User: The target is the flagellar export chaperone FliS from a Chloroflexota bacterium, possibly just one domain of it.

Target sequence: MAPVPYYAYARAQATTSSQAELAVLLYRGAVRFAAKARIQLSSRDLEGTHKSLLRAQEVLVELMIGFKPGSDQFSQDLFGLHNYIYERLYEANIRKDVAPLDEALRHLRELLETWESISLPPSARPAAASVVSIDRHC

Starting minibinder: MTTVQKFMAAVKANPELQRKFLDFLESKPDATDEEVIEFAKENGMDPEIALQFFRFLKRLREQ

Folding the sequences together gives this model.
Amino acid sequence: MAPVPYYAYARAQATTSSQAELAVLLYRGAVRFAAKARIQLSSRDLEGTHKSLLRAQEVLVELMIGFKPGSDQFSQDLFGLHNYIYERLYEANIRKDVAPLDEALRHLRELLETWESISLPPSARPAAASVVSIDRHC
Amino acid sequence: MTTVQKFMAAVKANPELQRKFLDFLESKPDATDEEVIEFAKENGMDPEIALQFFRFLKRLREQ
Repeated sequence: MAPVPYYAYARAQATTSSQAELAVLLYRGAVRFAAKARIQLSSRDLEGTHKSLLRAQEVLVELMIGFKPGSDQFSQDLFGLHNYIYERLYEANIRKDVAPLDEALRHLRELLETWESISLPPSARPAAASVVSIDRHC
Repeated sequence: MTTVQKFMAAVKANPELQRKFLDFLESKPDATDEEVIEFAKENGMDPEIALQFFRFLKRLREQ
């Protein structure tokens, strides 16, 4: 599943709800890669840390491509936040430093929670079970 | 606080209201700024945050 082609396709066919769903998918991917890197860094797996952080950085690039700044303040602020998170992930990778990684994760989890909260109707969310089903042992 | 941070706080405080707002915007793709402001006031939402998020979504659909 290639993130860039799916984002471009969904954006070209965008409704308000499909944009929120795409954002959720991208933020989930970024959180997954950054959280994996956090575990790998704690266990001193520096090669794994590097690969996982590169994946997380790639997702942030996709977010910045898909949510380009425009004349509205929200798009400018969102792009700024995505760029900041990218820089935190980059710094974490260069220095193998947990502090910027934890900061990036905090922002990514907040963004994910926000977009998840508005992307599905409540009746579609027996999703407490989906966390168990999707991640199994994450 | 940035507009994104204010939006995230608003969602955290009342996610059901924000979903209702998105449903409203989906049902009225030609909504005007004034209609968005009226919706926000009627539902106890911050009109400035609602309007900025609406403009963001509108621009995304036009791109």

Where is the site?

Reply: The binder's helices 1, 2 and 4 cover a largely helical target surface, with hydrophobic F67, F74, L78 and I118 bordered by polar groups. All structures and outcomes here are computed, with no affinity measurements behind them. Each variant is compared with the template, the best design so far.

User: What does L22→F/E26→Q in helix 2 do?

Reply: It outperforms the start in silico and becomes the template. F22 keeps target I118 and trades T16 for A20, while Q26 loses glutamate's hydrogen bonds to the target backbone at T16 and S17. The ring may fill this surface better, but neither substitution is tested alone.

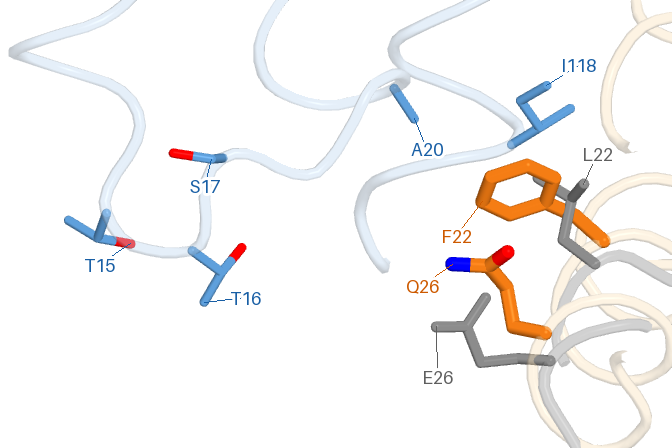
L22→F/E26→Q, with old side chains gray, new ones orange, and target residues including T16, S17, A20 and I118 blue. The close-ups each come from a single predicted structure, whose polar contacts are dashed; the text goes by what most predictions agree on, which may be fewer bonds.

User: And F53→K in helix 4?

Reply: It is predicted to bind far worse. F53 rests against target F74 and I118, and lysine leaves no reliable pose, probably because it brings charge into a hydrophobic patch.

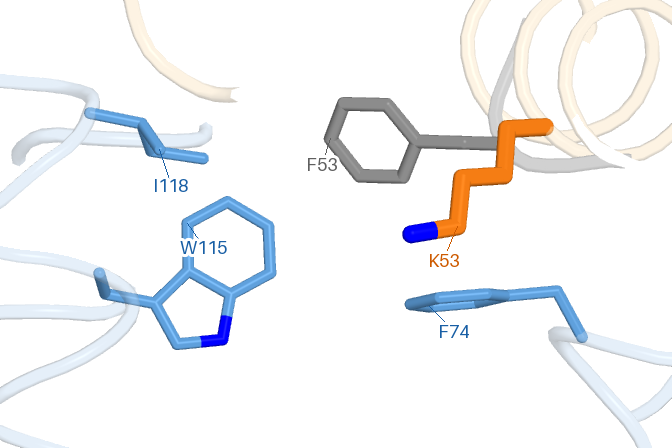
F53→K overlaid on the earlier pose, with target F74, W115 and I118.

User: What about F53→W?

Reply: The modelled interaction gets much weaker. Tryptophan keeps target F74 and I118 and adds W115, but binder Q52 loses its hydrogen bond to target Q73's backbone. The larger ring may crowd the interface.

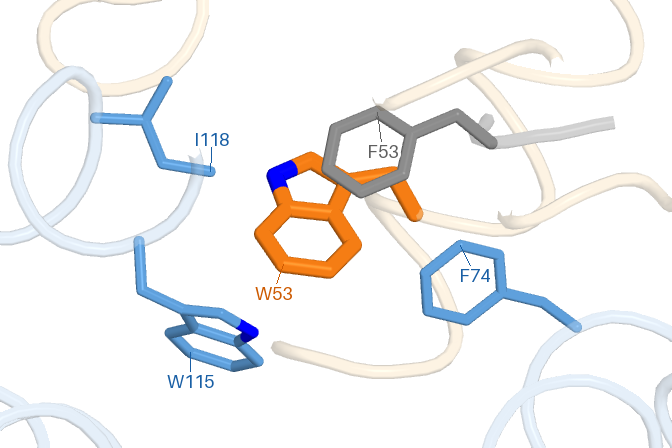
F53→W beside target F74, W115 and I118.

User: How does R61→E in helix 4 fare?

Reply: It underperforms in silico. Arginine only grazes target Q19 and glutamate makes no lasting contact, so the contacts leave this unexplained.

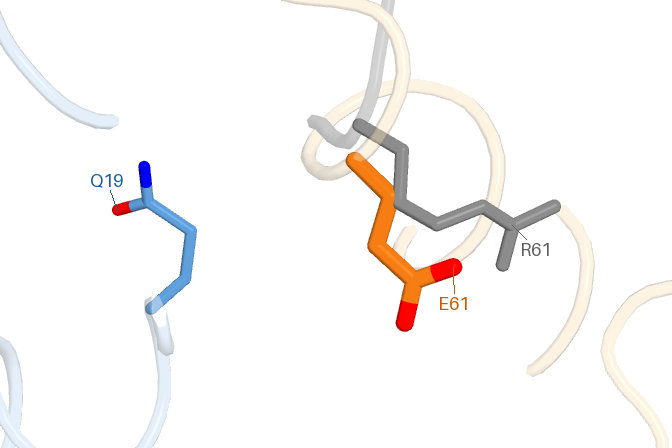
R61→E with target Q19.

User: And M8→Y/R59→L, in helices 1 and 4?

Reply: Predicted binding is far worse, with no dependable pose. M8 normally lies against target E110, L111 and T114, where tyrosine may fit poorly. Leucine cannot make R59's salt bridge to target D72 or hydrogen bond to S75. Either substitution could be responsible.

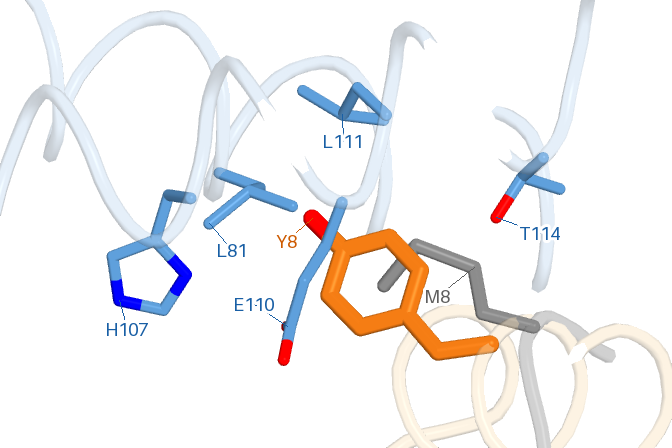
M8→Y among target L81, E110, L111 and T114.

User: What does M8→L do?

Reply: It underperforms heavily in silico. Leucine touches the same target residues, so the partners alone don't explain it. Methionine's flexible, unbranched chain may fit where a branched one cannot.

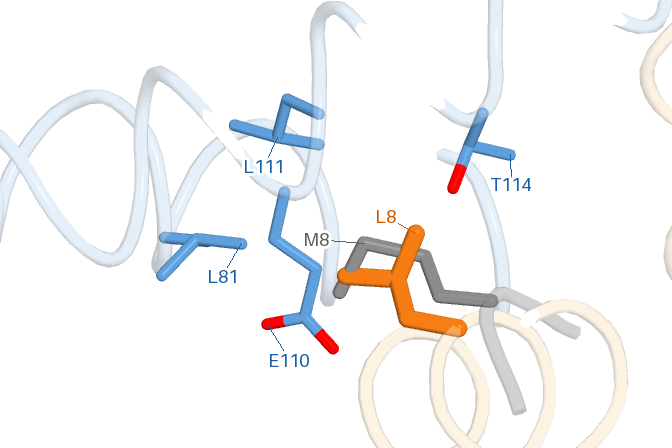
M8→L among target L81, E110, L111 and T114.

User: And F22→Y/L60→M, in helices 2 and 4?

Reply: Predicted binding is about level, so the template stays. Y22 keeps target I118 but leaves A20 for S119 through P122. M60 touches target Q19 and F67, without L60's backbone hydrogen bond to Q19. Gains and losses may cancel.

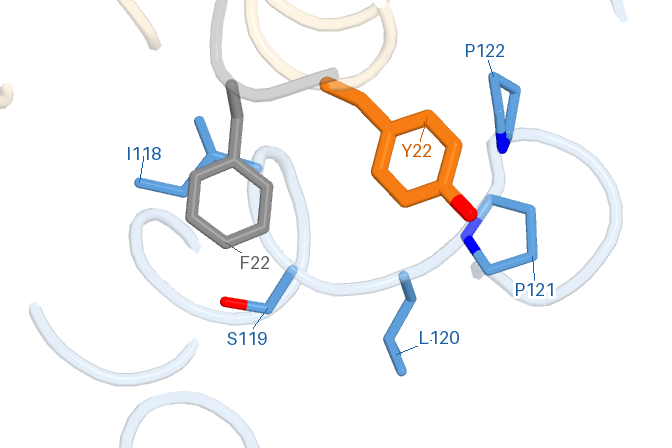
F22→Y with target I118 through P122, the old binder overlaid on the new pose.

User: What about T2→S, in the opening loop?

Reply: The modelled interaction is essentially unchanged. Both side chains touch target D77, suggesting that threonine's methyl group adds little. The template keeps T2.

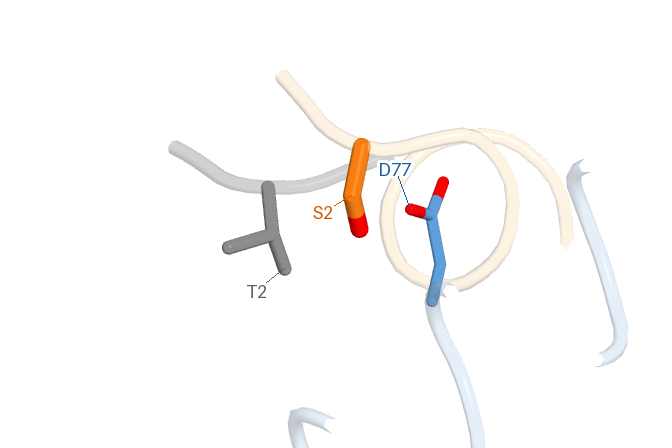
T2→S beside target D77.

User: How about F22→Q/Q63→M, the latter at the binder's C-terminus?

Reply: This variant is predicted to bind worse. The pose shifts, with Q22 leaving target A20, touching I118 and L120, and hydrogen bonding to the S117 backbone. M63 settles against target G66. Losing the aromatic ring may be the cost, though the two effects aren't separated.

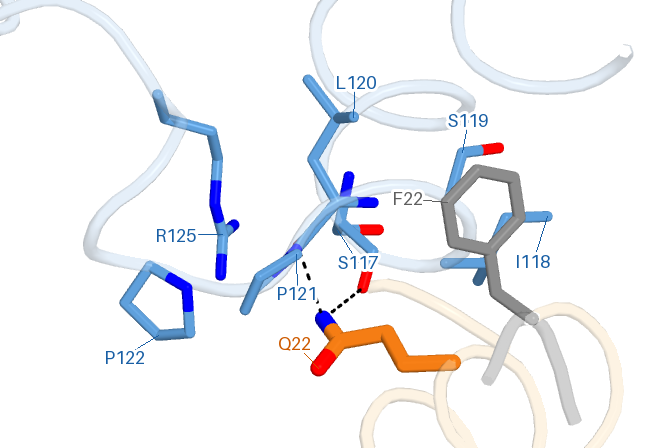
F22→Q with target S117 through P122, the old binder overlaid on the new pose.

User: And F7→A/E16→M/L57→I, across helices 1, 2 and 4?

Reply: The modelled interaction gets far weaker, and no convincing pose emerges. In the template, F7 sits against target F74 and T114, while binder E16 and L57 have little or no contact. Removing the ring is the likeliest cause, though unproven.

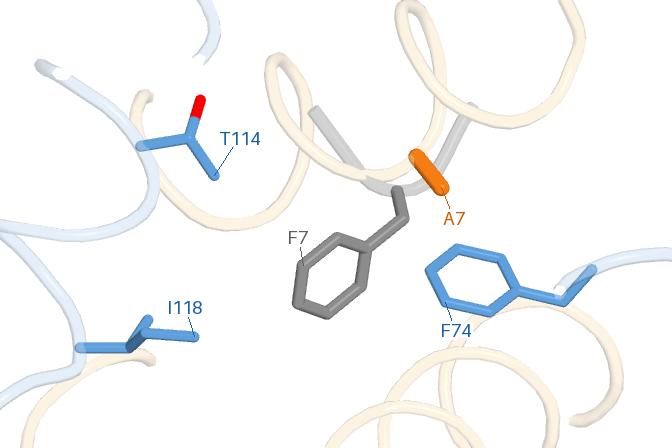
F7→A with target F74, T114 and I118.

User: What does E16→Q do?

Reply: It performs about the same in silico and isn't kept. Neither side chain holds a target contact, so this charge seems unimportant.

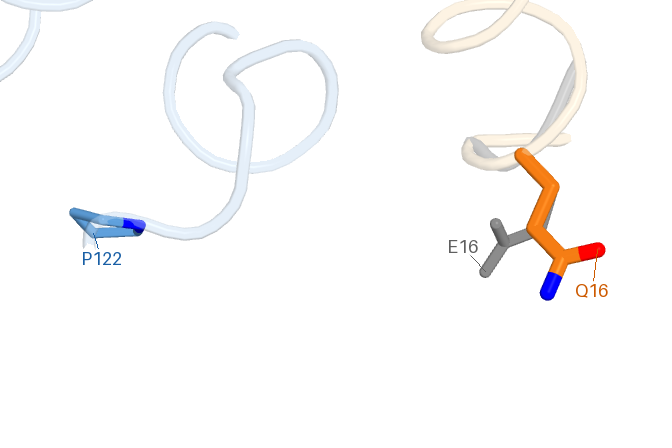
E16→Q with target P122.

User: And F7→H/F56→R/L60→V, in helices 1 and 4?

Reply: It is predicted to bind far worse, with no trustworthy pose. F56 normally nestles among target F67, F74, S75, L78 and W115, a mostly hydrophobic pocket that probably disfavors arginine. A more polar ring at binder position 7 and a shorter side chain at 60 may also contribute.

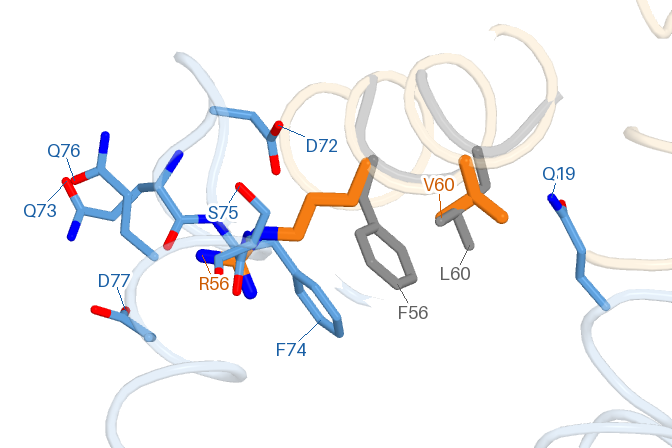
F56→R/L60→V overlaid on the earlier pose, with target Q19 and D72 through D77.

User: What about R59→H?

Reply: The modelled interaction gets stronger, and this becomes the template. Histidine gives up the salt bridge to target D72 and the bond to S75, but hydrogen bonds to the backbone of K68 and G70. Binder Q63 also gains bonds to the target backbone at G66 and K68. The shorter side chain may let the helix end sit closer to this loop.

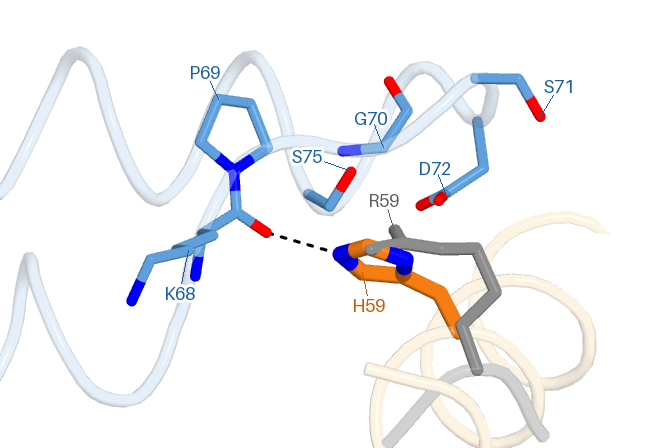
R59→H with target K68, G70, D72 and S75.

User: How does F53→Y/F56→L fare?

Reply: It underperforms by a wide margin in silico. L56 loses target L78 and W115, while Y53 keeps target F74 and adds W115 and I118. Binder Q52 loses its bond to target Q73. An underfilled pocket, a poorly accommodated hydroxyl or both could explain it.

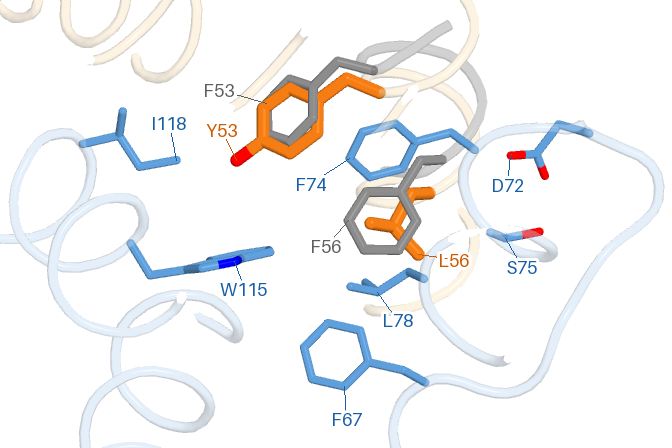
F53→Y/F56→L among target F67, F74, L78, W115 and I118.

User: And R19→G in helix 2?

Reply: Predicted binding is worse. Arginine lies against target I118 and hydrogen bonds to the S117 backbone, and glycine does neither. Those losses, perhaps with a less stable helix, seem to outweigh removing a positive charge near target R125.

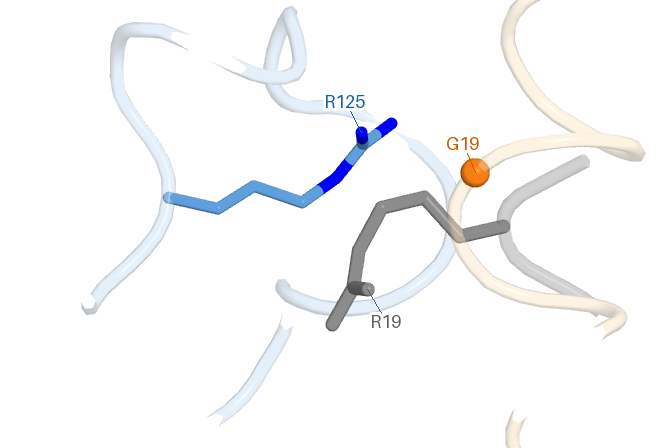
R19→G with target R125, the old binder overlaid on the new pose.

User: What about T3→Q/F22→H, in helices 1 and 2?

Reply: The modelled interaction weakens. Q3 adds contact with target Q73 and a bond to the F74 backbone, but loses threonine's side-chain bond to D77. H22 leaves target A20 and I118 for S119 through P122. The pose shifts, and binder V11 and R19 also lose target I118, which may account for the decline.

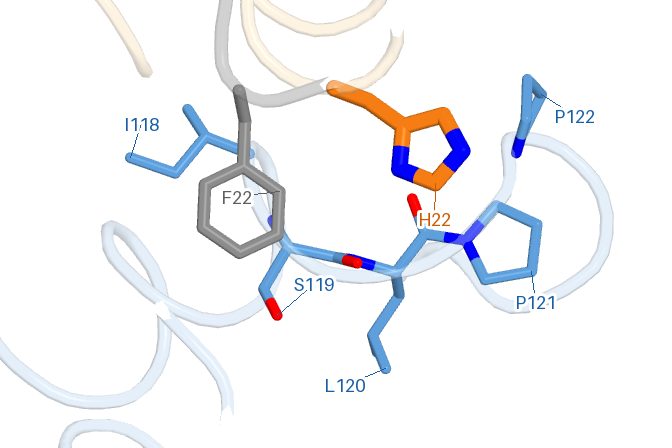
F22→H with target I118 through P122, the old binder overlaid on the new pose.

User: And T3→Q/Q18→G/L57→M, in helices 1, 2 and 4?

Reply: This variant is predicted to bind better and becomes the template. Q3 adds target Q73, M57 reaches target T16 where leucine had no stable contact, and G18, like glutamine, only brushes target I118. Binder F22 and F53 gain target S119 and I118, respectively. Broader packing may help, but no single substitution can take the credit.

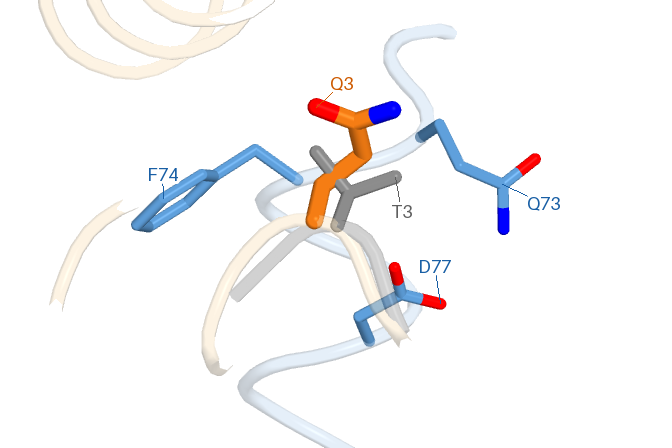
T3→Q beside target Q73, F74 and D77.

User: What does F56→N do?

Reply: It severely underperforms in silico, leaving no credible pose. Small, polar asparagine probably cannot replace the ring among target F67, F74, L78 and W115.

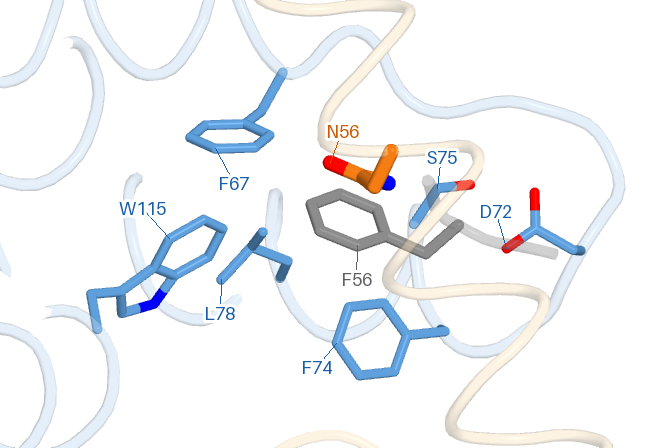
F56→N among target F67, F74, L78 and W115.

User: Which design is best overall?

Reply: The one carrying T3→Q/Q18→G/L22→F/E26→Q/L57→M/R59→H. It has a confidently modelled interface and is predicted to bind far better than the start.

Final sequence: MTQVQKFMAAVKANPELGRKFFDFLQSKPDATDEEVIEFAKENGMDPEIALQFFRFMKHLREQ

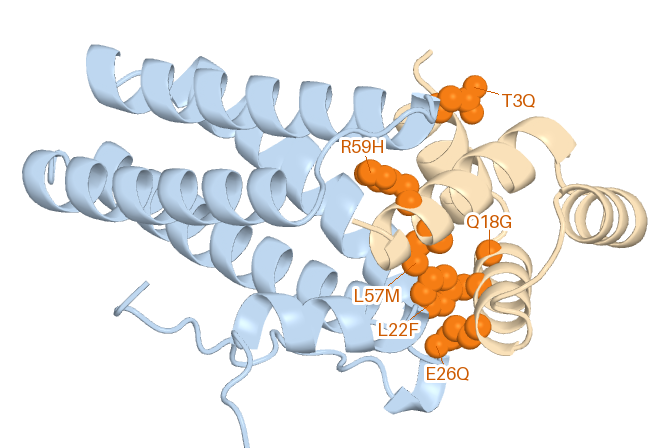
The final complex, with the target pale blue, the binder pale orange and side chains that differ from the start as orange spheres.

User: What does this target want from a binder?

Reply: The predictions favor a closely fitted hydrophobic center: phenylalanines at binder positions 7, 53 and 56 around target F74, and methionine at 8 against target L111 and T114. Nearby, they favor binder R19 on target I118 and binder H59 bonding to the target's loop backbone. Phenylalanine at 22 also looks suitable, though that evidence comes from combined substitutions.

They disfavor lysine or tryptophan at binder position 53, asparagine at 56, leucine at 8, glycine at 19 and glutamate at 61, while positions 2 and 16 tolerate conservative substitutions. At the center, the predictions suggest that a side chain needs a matching shape as well as hydrophobicity.